# Fitting a minibinder to a PadR family regulator

A phenylalanine on a helix is the landmark of this binding site, which belongs to a PadR family transcriptional regulator from Chloroflexota. All structures and binding effects described here are computed predictions, not measurements.

The target: MQNDTRAEFGWSDVWLILAIAMSDNGHGTTLKSIIAAGDFINHAIFTGPELRRGLAMLTRAGYVSEIEGQYFLAGKAKAYWAARRETGRSINALLKDFEKFLNAVPHSPQGLAADDDEWQYPGLTDEMVHQAYREYMEKSQTRKERKPNE

The 90-residue starting binder: MKKIEKIAKKILKKMEKVIREGDPKNGHPASKEDKKELKKFFKKSTKGLSKKEVKELFEELFEEARKSPDEDERDMADIFIEYLMISYKR

The two are predicted to dock like this:
């Protein structure tokens, strides 16, 4: 039987959408800030594939939009987040909420097959991801070296 | 208004210390213990405030965070303030 090759959201997509939700403060967020929020949430750094695949899937589902390198929570995901943002939930509970949201049918009626290079977010290169990672790591080290008298 | 502003500055100062002293090994902005300490400090600092005053405090926190000359500190503060807001029990 030919399986429905519609892409399925995985745990890294749950982690990613929460990272976007927590860093999109009405102005959108950047790759660097998404990485920082992800590290805050899960004590881990998104890999290039996790970012490229997750952004592509979330964007095609209408849950994230992008304008000139700024990423915004969008569509039904934006409404879902707004309803939960002020409910006193833990980060773990919010991850479970978004897992339920992403797995609910029909969030992606036009879902596309999740295959190798075809699931790349247009315009997001490996170089852009590596640059954002370097910026995040460099700023973290600079913070450590800053004197407290300021 | 001075009361809320003073509390916001105290919370931000504590937050900036946590951000600065975070583990650089993986770029960690804060350990689990640092997050717990920050929440405890926030709860202590907001003791006796009404729910309206706490909402006003969050607005002030974002305003004060934007005054930082360091873009990285502004970005990280936004994440930490959001964390406090989503975890605040009304």
């Amino acid at each position: 039987m030919q399986n429905d090759t519609r892409a399925e959201f995985g745990w890294s997509d749950v982690w990613l959408i929460l990272a976007i939700a927590m860093s999109d403060n009405g102005h959108g967020t950047t790759l660097k800030s998404i990485i920082a929020a992800g590290d805050f949430i899960n004590h881990a750094i998104f890999t290039g594939p996790e970012l490229r695949r997750g952004l592509a899937m979330l964007t095609r589902a209408g849950y994230v939009s992008e304008i000139e390198g700024q990423y915004f929570l969008a569509g039904k995901a934006k409404a879902y987040w707004a309803a939960r943002r002020e409910t006193g939930r833990s980060i773990n509970a919010l991850l479970k909420d978004f897992e339920k949201f992403l797995n609910a049918v029909p969030h992606s009626p036009q879902g596309l097959a999740a295959d190798d290079d075809e699931w790349q977010y247009p315009g997001l290169t490996d170089e852009m991801v590596h640059q954002a990672y370097r910026e995040y790591m460099e700023k973290s080290q600079t913070r450590k070296e800053r004197k407290p008298n300021e | 208004m001075k009361k809320i502003e003073k509390i916001a500055k105290k919370i931000l100062k504590k937050m900036e210390k946590v951000i600065r002293e975070g583990d650089p090994k993986n770029g960690h902005p804060a350990s689990k213990e640092d997050k717990k300490e920050l929440k405890k400090f926030f709860k202590k600092s907001t003791k006796g405030l009404s729910k309206k005053e706490v909402k006003e405090l969050f607005e002030e926190l974002f305003e004060e965070a934007r005054k930082s000359p360091d873009e990285d500190e502004r970005d990280m503060a936004d994440i930490f303030i959001e964390y406090l807001m989503i975890s605040y029990k009304r």

That phenylalanine, target F40, initially meets binder P29, K35, I79, F80 and Y83. Each variant mutates the incumbent, the best binder so far, and is compared with it.

## G to V at position 27, D to K at 70, I to E at 86

Could these mutations boost predicted binding? No, it falls sharply, and the variant cannot be placed reliably on the target. Binder loop residues G27 and D70 originally graze target D39 and pair with target R146, respectively. In helix 4, I86 nestles against target M22, W81 and L94. Putting a charge in that greasy patch is a plausible culprit, though not an isolated one.

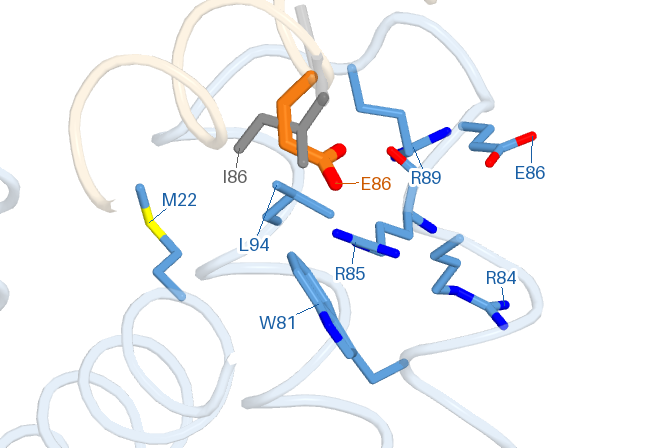
I to E at position 86, overlaid on the earlier pose near target M22, W81 and L94, with the old side chain gray, the new orange and target residues blue. These views use one predicted model apiece and draw its polar contacts as dashes; the description keeps to bonds found in a majority of the models.

## E to S at position 82

Which way does this helix 4 mutation shift modelled affinity? Strongly upward, giving a new incumbent. Serine gives up a salt bridge to target R85 but hydrogen-bonds to target N25 and the backbone of target M22. Binder F62 and D78 also reach N25, suggesting that the smaller side chain lets the helices settle closer.

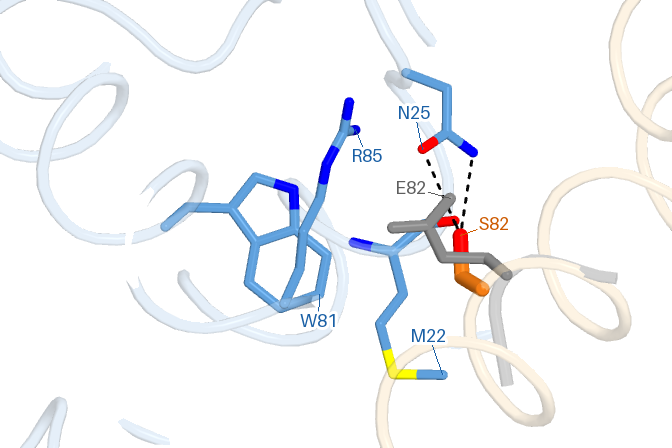
E to S at position 82, with target M22, N25 and R85.

## R to Y at position 20, N to P at 26, M to Q at 85

Does this trio improve predicted binding? No, it gets much worse. In helix 1, position 20 trades target P148 for R143, and P26 rests on target M137. In helix 4, Q85 gains hydrogen bonds to target R85 and E86. Binder H28, however, loses its bond to target D39, perhaps because the nearby backbone shifts.

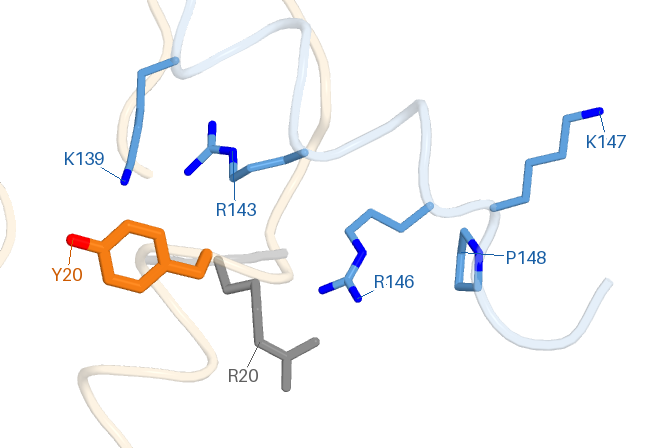
R to Y at position 20, with target R143 and P148.

## P to F at position 29

Could an aromatic ring in this loop strengthen binding? No, it is predicted to weaken it. Binder F29 keeps target F40 and exchanges target D39 for A36 and Y136, while binder G27 loses a backbone hydrogen bond to Y136. In this setting, the new packing apparently fails to repay the losses.

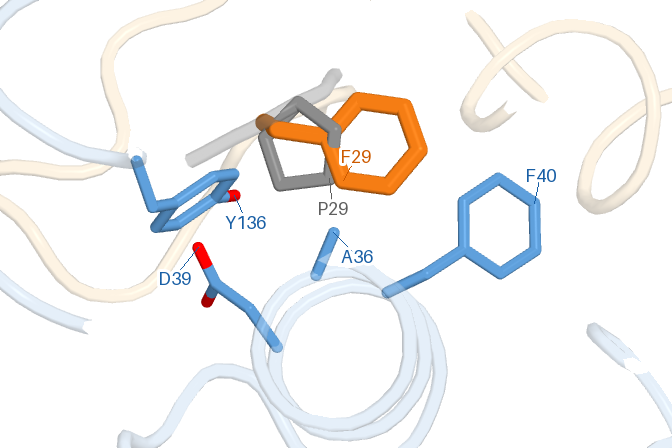
P to F at position 29, with target A36, D39, F40 and Y136.

## I to Q at position 19, P to F at 24, F to L at 62

Where do these mutations in helices 1 and 3 send computed affinity? Upward, and all three are carried forward. They keep their respective target partners, R143, K144 and N25, so the benefit may be indirect. Binder F58 now touches target E86, binder M85 swaps packing on E86 for a backbone hydrogen bond, and binder D78 adds a bond to target N25.

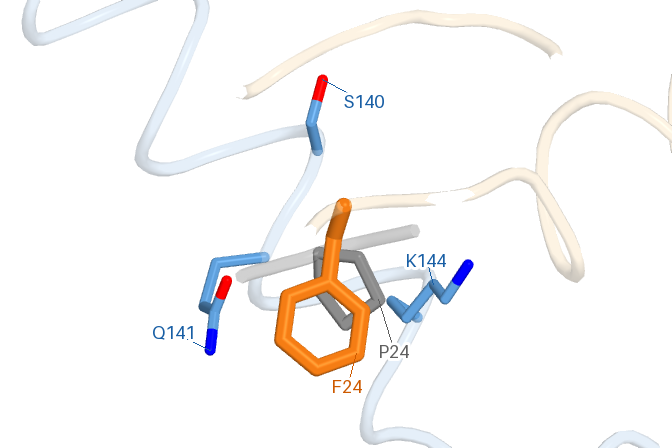
P to F at position 24, with target S140, Q141 and K144.

## N to Q at position 26, R to M at 66, S to D at 82

Is this variant expected to bind better? No, far worse, with no dependable bound arrangement. In the incumbent, N26 only brushes target D39, R66 in helix 3 leans on target H27, and S82 bonds to target M22 and N25. Aspartate returns an acid to where serine outperformed glutamate, making it a reasonable suspect.

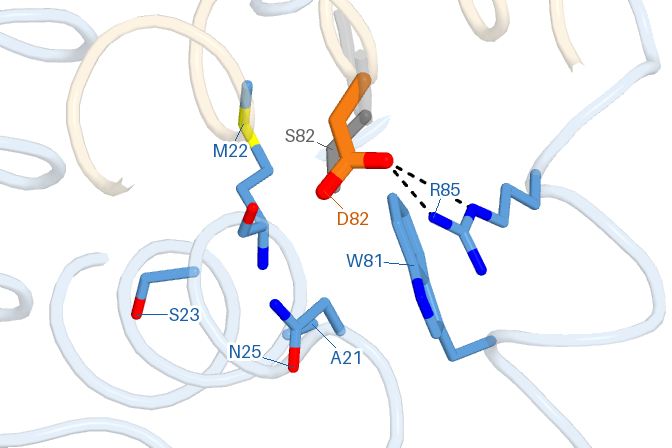
S to D at position 82, with target M22, N25 and R85.

## K to H at position 35, I to M at 86, S to D at 87

Could these mutations tighten the modelled interaction? No, it weakens. In helix 2, H35 still touches target F40 but lacks lysine's hydrogen bond to its backbone. Binder M86 adds contact with target M22 and I91, while position 87 stays peripheral. The lost bond may matter more than the extra packing.

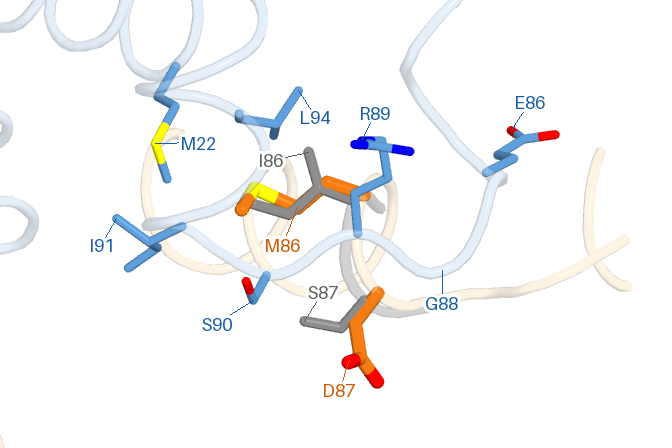
I to M at position 86 and S to D at 87, with target M22, G88, R89 and L94.

## P to F at position 29, F to Y at 58, R to E at 90

In which direction does predicted affinity move? Downward. Binder F29 retains target F40 and makes a backbone hydrogen bond to target D39. In helix 3, position 58 leaves target E86 for N25, while the terminal E90 lets go of the target. Repulsion between that new glutamate and target E86 may contribute.

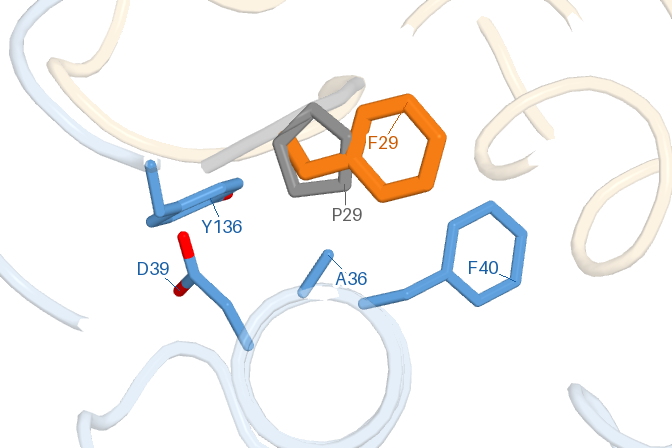
P to F at position 29, with target D39 and F40.

## E to P at position 21, I to V at 79, S to E at 87

Do these mutations help computed binding? No, it drops steeply. Binder P21 gains target R143 and K144, and binder E87 gains target S90 and I91. But the shorter V79 in helix 4 loses target S23 and A36. Looser packing there, or proline disrupting helix 1, could explain the drop.

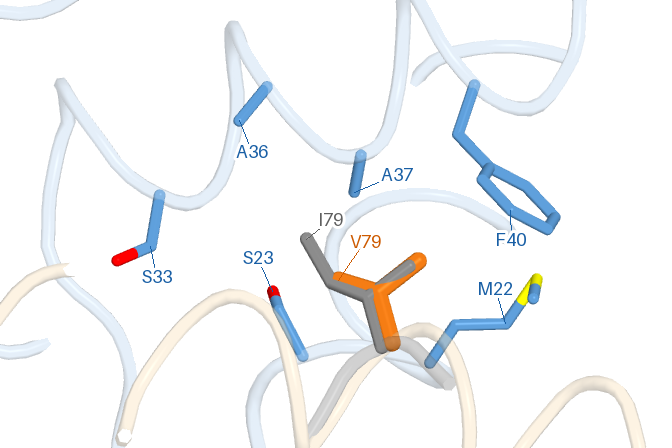
I to V at position 79, with target S23, A36, A37 and F40.

## K to T at position 35, I to L at 86, Y to M at 88

Could this combination boost binding? No, the prediction is much worse. Binder T35 lacks the hydrogen bond to target F40, and M88 in the tail loses target E86 and T87. Binder L86 picks up target M22 and R85, which apparently cannot compensate.

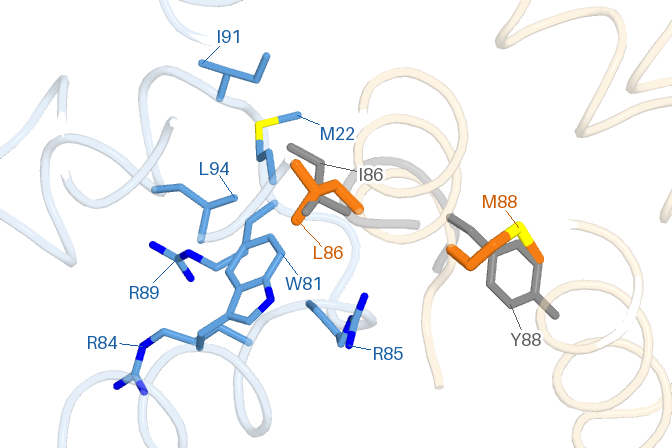
I to L at position 86 and Y to M at 88, with target M22, W81, R85 and L94.

## P to F at position 29, M to E at 76, F to Y at 80

Which way does modelled affinity go? Up, and this variant becomes the incumbent. In helix 4, a scarcely engaged methionine gives way to E76, which forms salt bridges with target K139 and R143, although binder D72 loses its own to R143. Binder Y80 keeps target F40, and F29 meets target A36, F40 and Y136. Since F29 alone hurt earlier, the charge pairing is an attractive but unproven explanation.

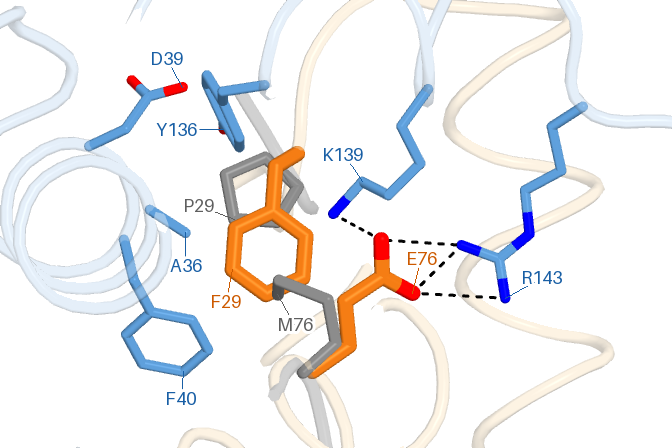
P to F at position 29 and M to E at 76, with target F40, Y136, K139 and R143.

## E to T at position 21, N to P at 26, E to V at 73

Does this set improve predicted binding? No, it stays about level, and the incumbent stands. Binder positions 21 and 73 have no lasting target contact before or after. Binder P26 gains target M137, and F24 gains target Y136 and S140 as F29 loses Y136, so the changes may cancel.

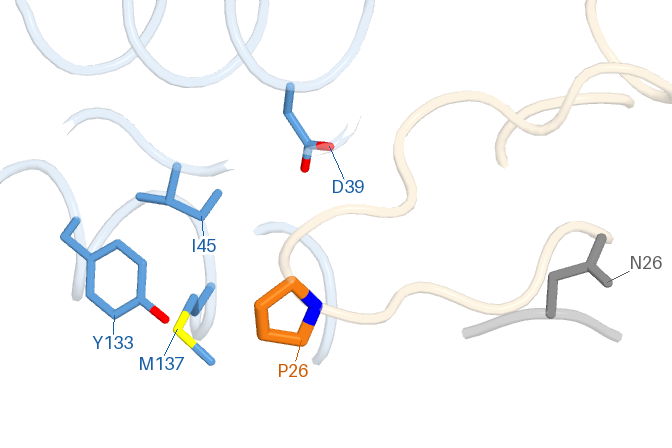
N to P at position 26, with the old binder overlaid on the new pose near target D39 and M137.

## Y to F at position 83

Could removing this helix 4 hydroxyl raise expected affinity? No, it is essentially unchanged, so tyrosine stays. Either ring lies against target F40 and I91, suggesting that the hydroxyl adds little.

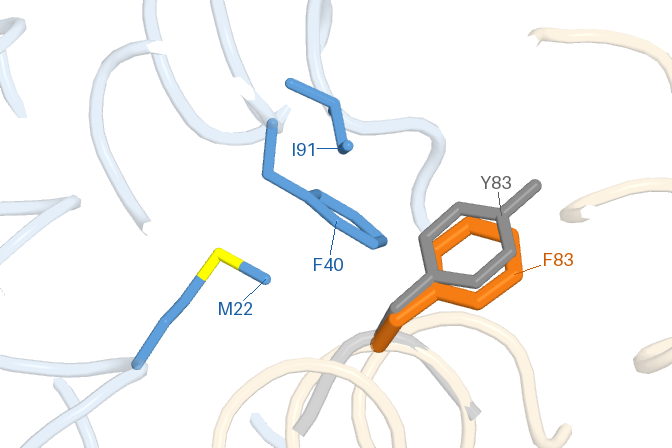
Y to F at position 83, with target M22, F40 and I91.

## Y to R at position 83

Where does arginine here take predicted affinity? Far downward, and no convincing complex emerges. A flexible, charged side chain probably cannot replace an aromatic ring against the hydrophobic target residues F40 and I91.

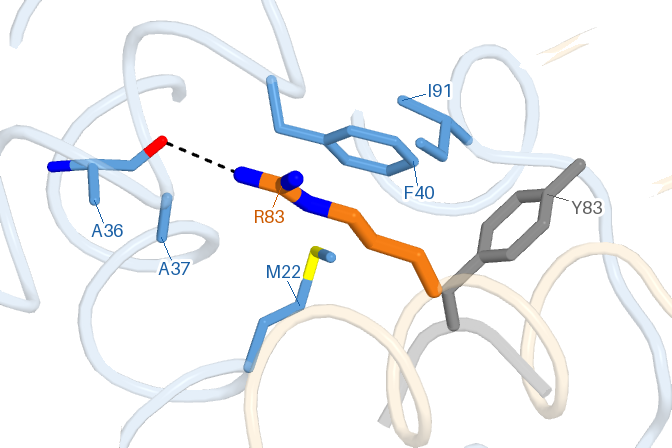
Y to R at position 83, with target A36, A37, F40 and I91.

## E to V at position 73

Does this mutation alone improve modelled binding? No, it worsens it. Neither side chain holds a contact from this spot in helix 4, so direct interactions do not explain the result. Elsewhere, the salt bridge to target K32 passes from binder D72 to D75, and binder D78 loses a hydrogen bond to target H27. The mutations that accompanied V73 earlier may have offset its cost.

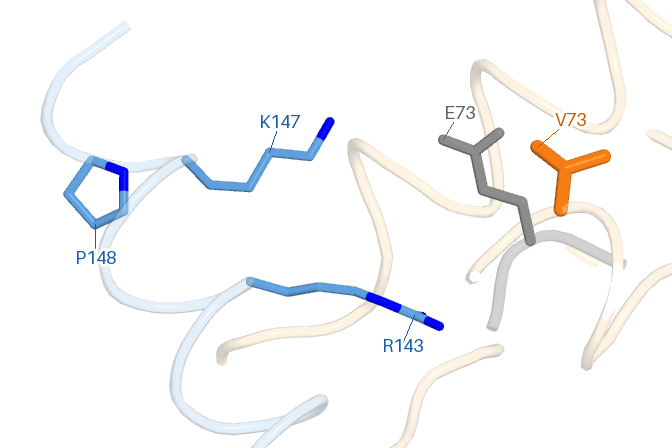
E to V at position 73, with target R143, K147 and P148.

## K to D at position 35, D to N at 70, K to A at 89

Could these mutations strengthen computed binding? No, it falls a long way. Binder D35 nearly loses target F40, whose backbone carbonyl likely suits lysine's hydrogen bond donor better than an acid. In the tail, A89 gives up packing against target T87. Position 70 is disengaged either way.

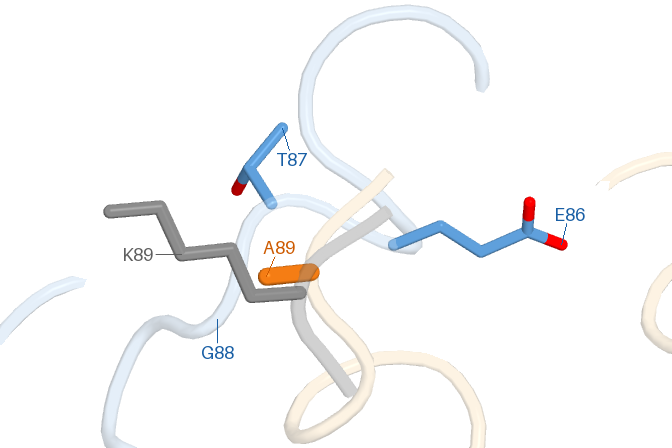
K to A at position 89, with target E86, T87 and G88.

## What this target wants from a binder

The best design combines S82 with Q19, F24 and L62, then F29, E76 and Y80. It is predicted to bind far better than the start, through a confidently modelled interface.

Its sequence: MKKIEKIAKKILKKMEKVQREGDFKNGHFASKEDKKELKKFFKKSTKGLSKKEVKELFEELLEEARKSPDEDERDEADIYISYLMISYKR

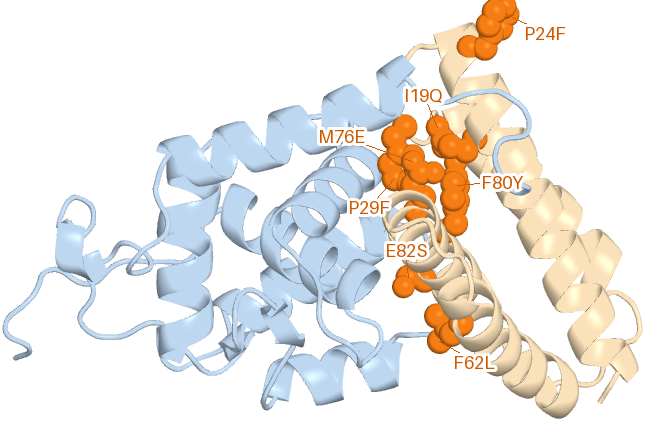
The final complex, with the target pale blue, the binder pale orange and side chains changed from the start as orange spheres.

The predictions favor a hydrophobic face on binder helix 4, with an aromatic ring at position 83 against target F40 and I91. Beside it, they favor small, neutral serine at 82, bonding to target M22 and N25. Single mutations support both preferences.

More tentatively, combined mutations favor isoleucine at binder positions 79 and 86, lysine at 35 to reach the backbone of target F40, glutamate at 76 facing target K139 and R143, and a tail that follows the target loop from E86 to R89.

The predictions argue against arginine at binder position 83, valine alone at 73 and acids at 82, and probably acids at 35, 86 and 90. Extra contacts are no guarantee: F29 touches more of the target than proline does, yet predicted binding improves only when it arrives with E76 and Y80.